Substitutions in a minibinder against a DUF3858 protein

The target was a DUF3858 domain-containing protein from Flavobacterium: MSISIPEGYAVESIPKAMKISTGENVGLFAFNILSEQNKIQIVITKEINNAIVSENFYPVLKDFYQQMIDKQNEKIVLKKI

The starting minibinder was: HPASYSARELRRLLKKNGPSKHFKVKEKGSIRAMKKMADMPKRQIKRAKGKKKLRKGWEDLYKDVVAEYEDLLQ

Here is the predicted structure of the unmutated complex.
């Protein structure tokens, strides 16, 4: 059964857009939501440019990855009108 | 029944249930990028041989990245 916005419901809130990078041109994450008349399009861009990074880069990658996961877990909320 | 959906949940639902007239998720480079991230920790684990704390950090990151990659492939 196809997912839909139930009759009598409208979008209440959407996650804020996000664009982050690791620096050193290693990783990029962009997240946008377009919401118009009960149609929602989420556009997600991910880039990882390097296969090898310095061992000191781990905290940067961990934080980058965590923000990416957290953003994708943020909720679009519908409410009955 | 109030409804809320994350992008991750919508990705799964759209793959399982087919296209929706209300929701679309457009992925640009997600599978390719997450594969590269999954491969990156493997190389760092090899280089961290004998550095217990550093290796553990890469192993933890690897688990998270693999889970996201598998999620994208479902």
């Amino acid at each position: 059964m196809s997912i839909s916005i139930p009759e009598g419901y409208a979008v209440e809130s959407i996650p804020k857009a996000m664009k982050i990078s690791t620096g050193e041109n290693v990783g990029l994450f962009a997240f946008n939501i377009l919401s118009e008349q009960n149609k929602i399009q989420i556009v997600i861009t991910k880039e990882i440019n390097n296969a090898i990074v310095s061992e000191n880069f781990y905290p940067v990658l961990k934080d980058f990855y965590q923000q990416m996961i957290d953003k994708q877990n943020e909720k679009i909320v519908l409410k009955k009108i | 029944h109030p409804a809320s959906y994350s992008a991750r949940e919508l990705r799964r639902l759209l793959k399982k249930n087919g296209p929706s007239k209300h929701f679309k998720v457009k992925e640009k480079g997600s599978i390719r990028a997450m594969k590269k991230m999954a491969d990156m920790p493997k190389r760092q684990i090899k280089r961290a041989k004998g550095k217990k704390k550093l290796r553990k950090g890469w192993e933890d990151l690897y688990k998270d990245v693999v889970a996201e990659y598998e999620d994208l492939l479902q």

All structures and binding effects here are computed estimates that only experiments could confirm.

Trial 1 made A33L and E68A in the starting design, our parent. Binder A33 had rested against target K46, E47 and I48, while E68 bonded to target K46 and Q72. The pair was predicted to destabilize the complex severely. No reliable pose emerged, so crowding and a lost salt bridge were only possible explanations.

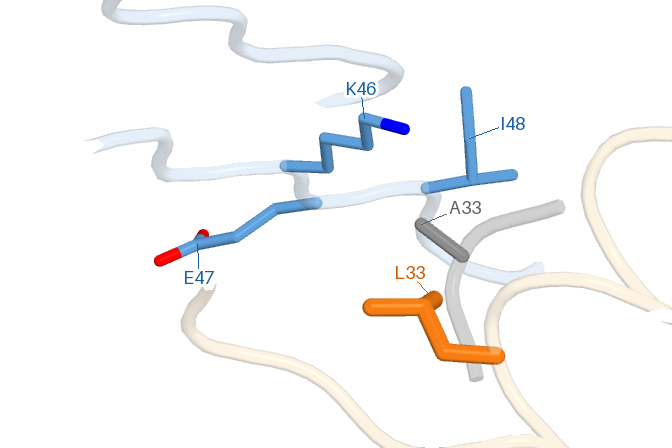
Binder A33L is shown with the old side chain gray, the new one orange, and target K46, E47 and I48 blue. Here and below, any dashes link polar atoms that lie close in one sampled model; a bond that most other predictions lack is treated as absent in the text.

Trial 2 combined S20Y and M37Y. The serine had hydrogen-bonded to target I3's backbone, and the methionine had touched target I48 and Y65. This came out far behind in the prediction. The binder could not be placed with confidence; perhaps one or both rings lacked room.

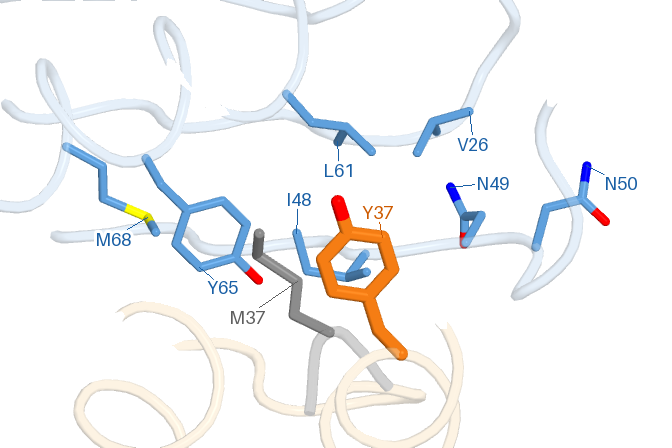
Binder M37Y appears with target I48, L61, Y65 and M68.

In trial 3, E9I replaced a salt bridge partner of target K75, and M40R replaced a methionine lying against target A51, V53 and L61. Strong destabilization was predicted, with no dependable pose. Putting charge on that nonpolar patch may have contributed.

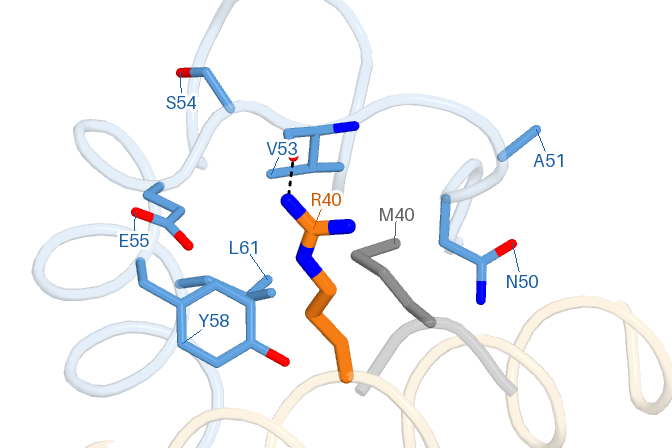
Binder M40R is drawn with target A51, V53 and L61.

Trial 4 changed two loops with S4Q and P19Y. The serine had touched target K75 and V77, and the proline's backbone had bonded to target S2. The prediction put this far behind. Glutamine kept the serine's contacts, but tyrosine found no lasting partner, and binder S20 let go of target I3. Proline may have been holding that loop in shape.

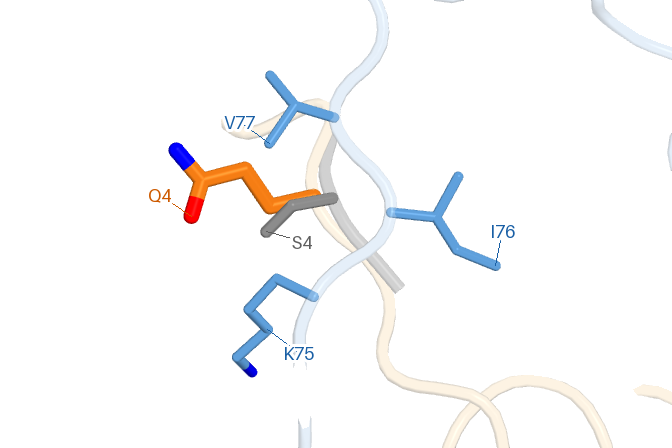
Binder S4Q appears beside target K75, I76 and V77.

Trial 5 paired A3L, at a backbone link to target L78, with W58M, whose tryptophan had lain against target Y58 and L61. These were predicted to destabilize the complex greatly. The pose moved, and although leucine reached target Y9, methionine lost target L61. The broad indole probably covered that patch better.

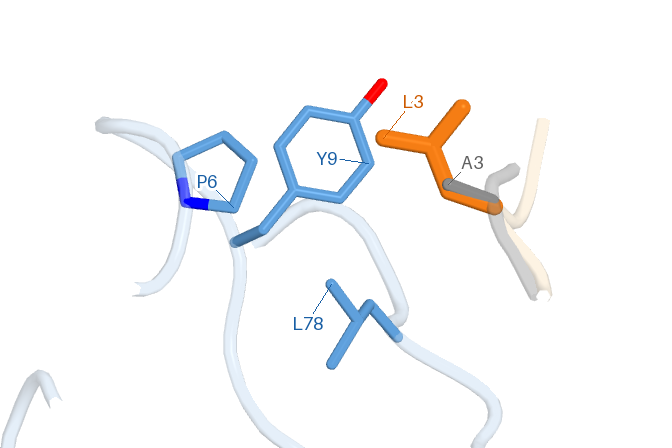
Binder A3L is shown with target P6, Y9 and L78.

Trial 6 brought S6M and Q44F. The serine had touched target N73, and the glutamine had hydrogen-bonded to target V53's backbone. The design fell far behind in the prediction. Phenylalanine's side chain cannot make that bond, but without a trustworthy pose the cause stayed open.

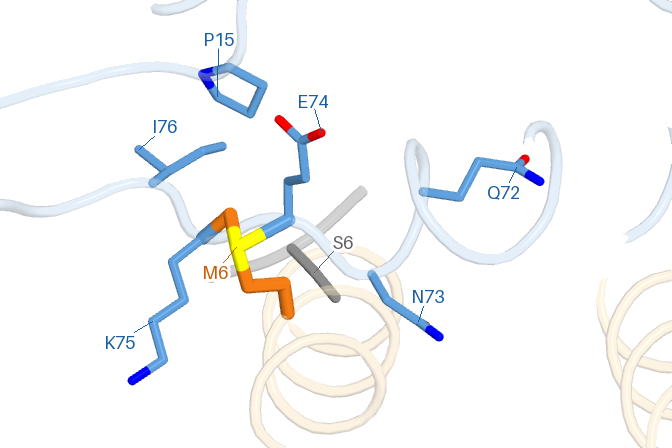
Binder S6M appears with target Q72, N73 and K75.

Trial 7 made F23P and D64S. The binder's strand residue F23 had nestled among target I3, S4, I5 and I40, while D64 met target Y65. A large destabilization was predicted. Proline held no steady contact, and serine only grazed target I69. Proline removes the ring and suits strands poorly, either of which could have mattered.

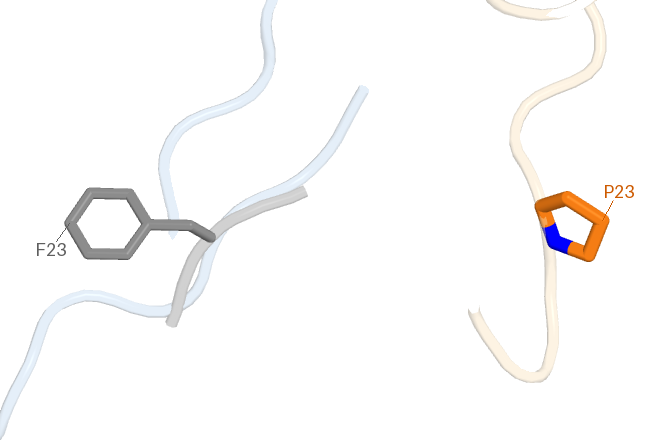
Binder F23P is shown with the old binder overlaid on the new pose and no target residue near enough to draw.

Trial 8 tried S6Q and F23W, revisiting the contacts with target N73 and the patch around target I3. It came out far behind in the prediction. The binder shifted, and neither new residue engaged the target consistently, suggesting that an aromatic ring alone might not suffice at position 23.

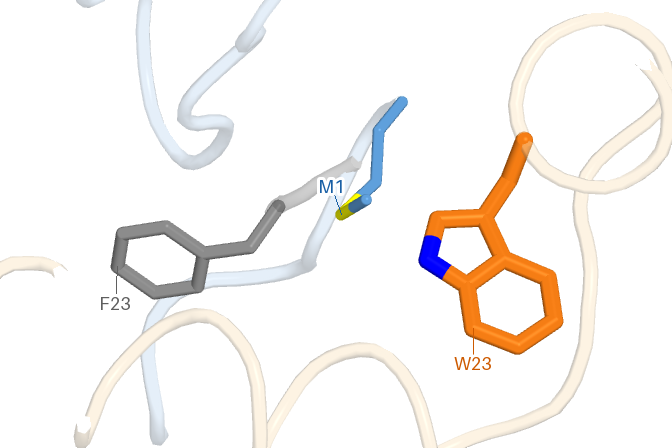
Binder F23W appears with target M1, the old binder overlaid on the new pose.

Trial 9 joined R11I and G29E. The arginine had hydrogen-bonded to target Q72 near the likewise positive target K46, which the glycine brushed. The prediction was a much less stable complex, with no reliable pose. Losing the bond or glycine's flexibility may have outweighed any relief from repulsion.

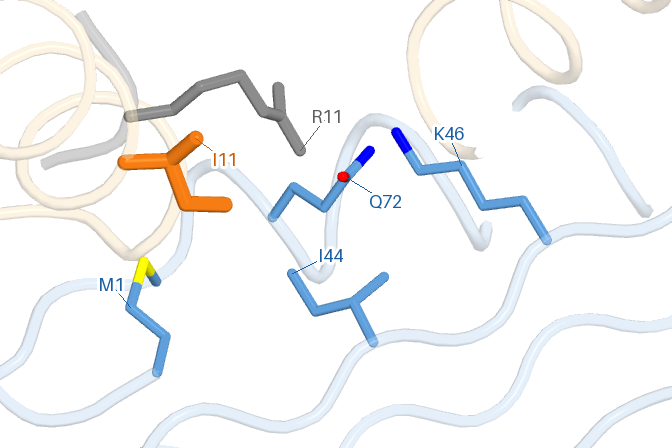
Binder R11I is drawn with target M1, I44, K46 and Q72.

Trial 10 made R8L and H22Y. The arginine had shared a backbone bond with target Q72; the histidine had touched target S4, I5 and N38 and bonded to the backbones of I5 and I40. The pair was predicted to stabilize the complex, and this design became the parent. Leucine kept the backbone bond and added packing against target Q72. Tyrosine kept the histidine's contacts except the I5 bond. Better packing, or less positive charge near target K46, might explain the gain, though neither substitution was tested alone.

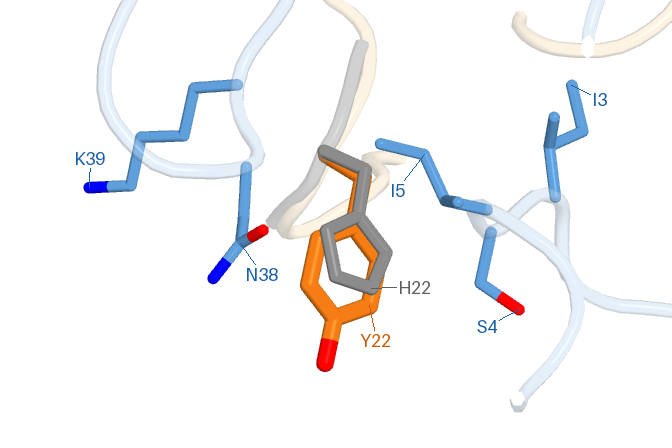
Binder H22Y appears with target S4, I5 and N38.

Trial 11 introduced Q44V and G57P. The glutamine had contacted target V53 and E55, and the glycine's backbone had bonded to target Y58. This came out behind the new parent in the prediction. Valine now touched target Y58 and proline target K62, while binder S30 and A33 lost contacts with target K46. Both replacements suit helices poorly and may have disturbed their seating.

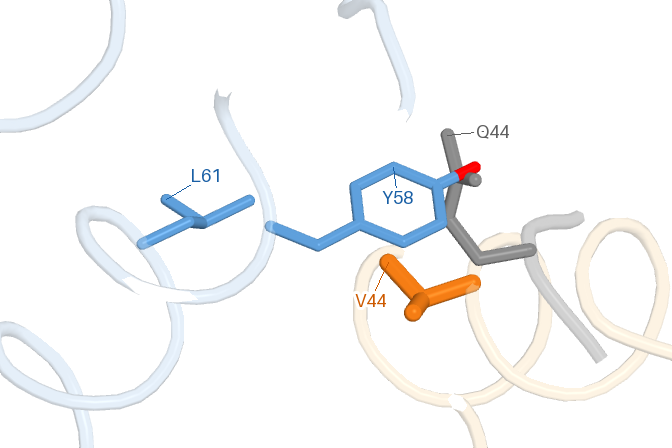
Binder Q44V is shown with target Y58 and L61, the old binder overlaid on the new pose.

Trial 12 combined Y5I, at a backbone link to target I76, with A33Y, facing target K46, E47 and I48. Together they were predicted to destabilize the complex sharply. The link survived and the new tyrosine reached target M68, but binder L14 and S20 lost packing against target I3. As with leucine earlier, position 33 may have had too little space.

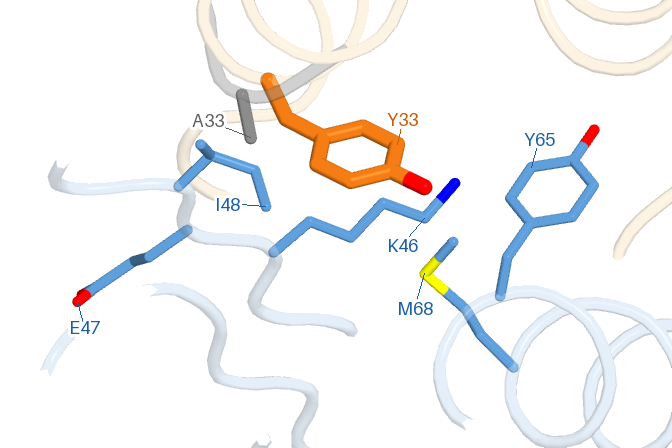
Binder A33Y appears among target K46, E47, I48 and M68.

In trial 13 came E27V and K51T. The glutamate had leaned on target I44, and the lysine had formed a salt bridge with target E55. The prediction left this far behind. Valine made only glancing contact and threonine nothing steady, so both side chains may have been too short.

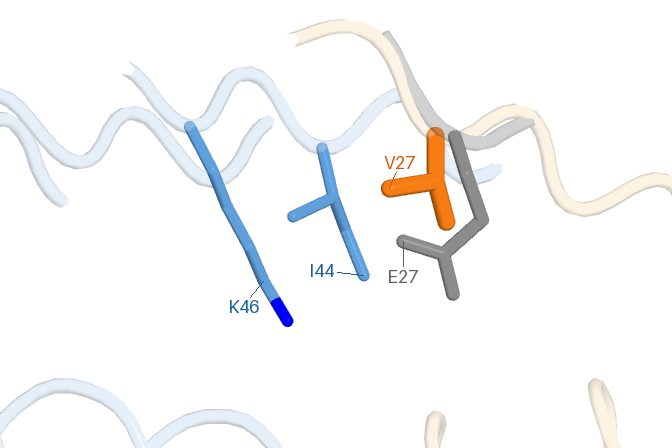
Binder E27V is drawn with target I44 and K46.

Trial 14 made Q44R and K51I, replacing two residues that touched target E55, the glutamine also bonding to target V53. Heavy destabilization was predicted. No pose was dependable enough to explain it, though the lysine's salt bridge had again been removed.

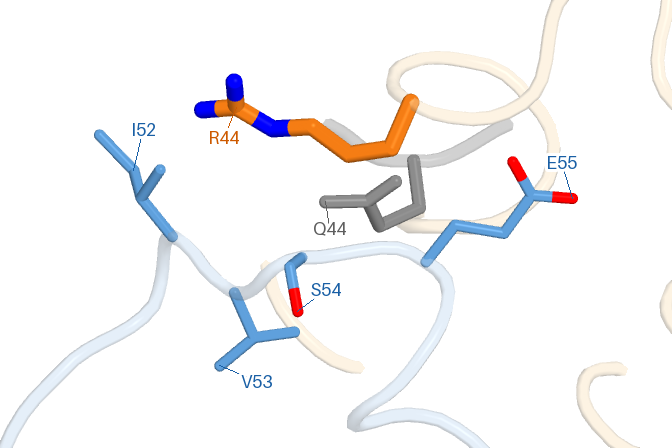
Binder Q44R appears with target I52, V53, S54 and E55.

Trial 15 paired L14Q with Y22R. The leucine had covered target I3, and the tyrosine target S4, I5 and N38. This landed far behind in the prediction. Arginine added hydrogen bonds to the backbones of target I5 and P6, but glutamine scarcely reached I3. The extra bonds apparently could not offset lost packing here and around target K46.

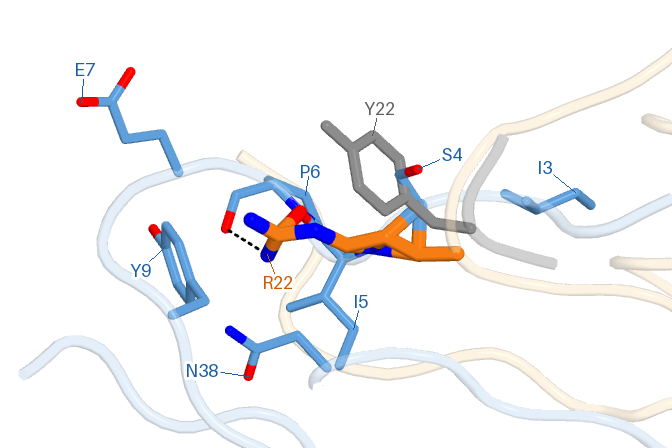
Binder Y22R is shown with target S4, I5, P6 and N38.

Trial 16 tried F23L, at the patch of target I3, S4, I5 and I40, with L54T, beside target E55. The complex was predicted to be strongly destabilized. Threonine gained a hydrogen bond to E55, but leucine merely brushed I3. Like proline and tryptophan, it seemed unable to reproduce phenylalanine's fit.

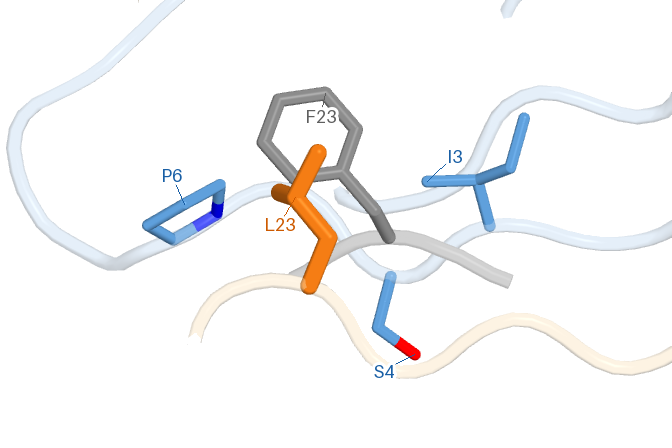
Binder F23L appears with target I3, S4 and P6, the old binder overlaid on the new pose.

Trial 17 made P41I and G57L, both within helices. The proline had lacked a steady partner, while the glycine's backbone had bonded to target Y58. This came out ahead in the prediction, and both substitutions were kept. Isoleucine settled against target L61 and leucine against target Y58, while binder E27 formed a salt bridge with target K46. Added nonpolar contact and steadier helices were plausible reasons, with each substitution's share unknown.

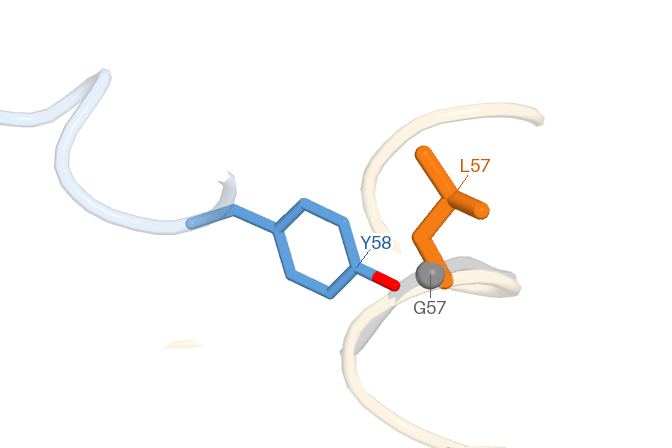
Binder G57L is drawn beside target Y58.

The best design carried R8L, H22Y, P41I and G57L, and came out far ahead of the start in the prediction: HPASYSALELRRLLKKNGPSKYFKVKEKGSIRAMKKMADMIKRQIKRAKGKKKLRKLWEDLYKDVVAEYEDLLQ

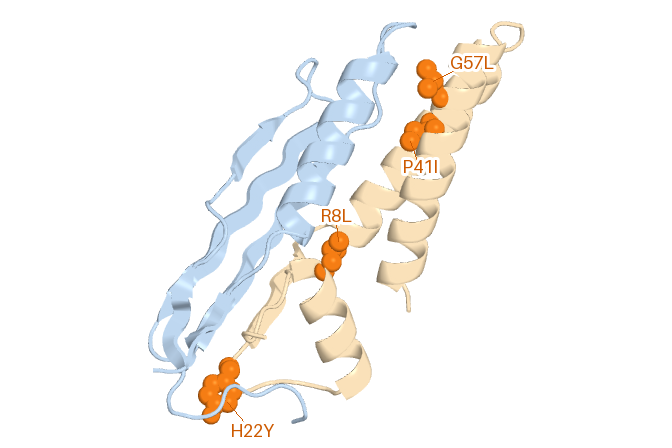
The whole final complex shows the target in pale blue, the binder in pale orange, and the changed side chains as orange spheres.

For this target, the predictions favored a binder whose residues 22 to 28 paired backbones with target I40 to K46, and whose residues 3 to 8 bonded to the backbones of target Q72, I76 and L78. They favored nonpolar cover for target I3 from binder L13, L14 and especially F23, with tyrosine at 22 and leucine at 8 packing on their own patches. Hydrophobic side chains at binder 41, 57 and 58 suited target Y58 and L61, while binder E9, E27 and K51 supplied opposite charges for target K75, K46 and E55.

Because substitutions came in pairs, lessons about single positions remained inferences. With that caution, the predictions favored keeping phenylalanine at binder 23, a small residue at 33, methionines at 37 and 40, and proline at 19. They argued against putting proline into the strand or helices, and against trading nonpolar packing for extra hydrogen bonds.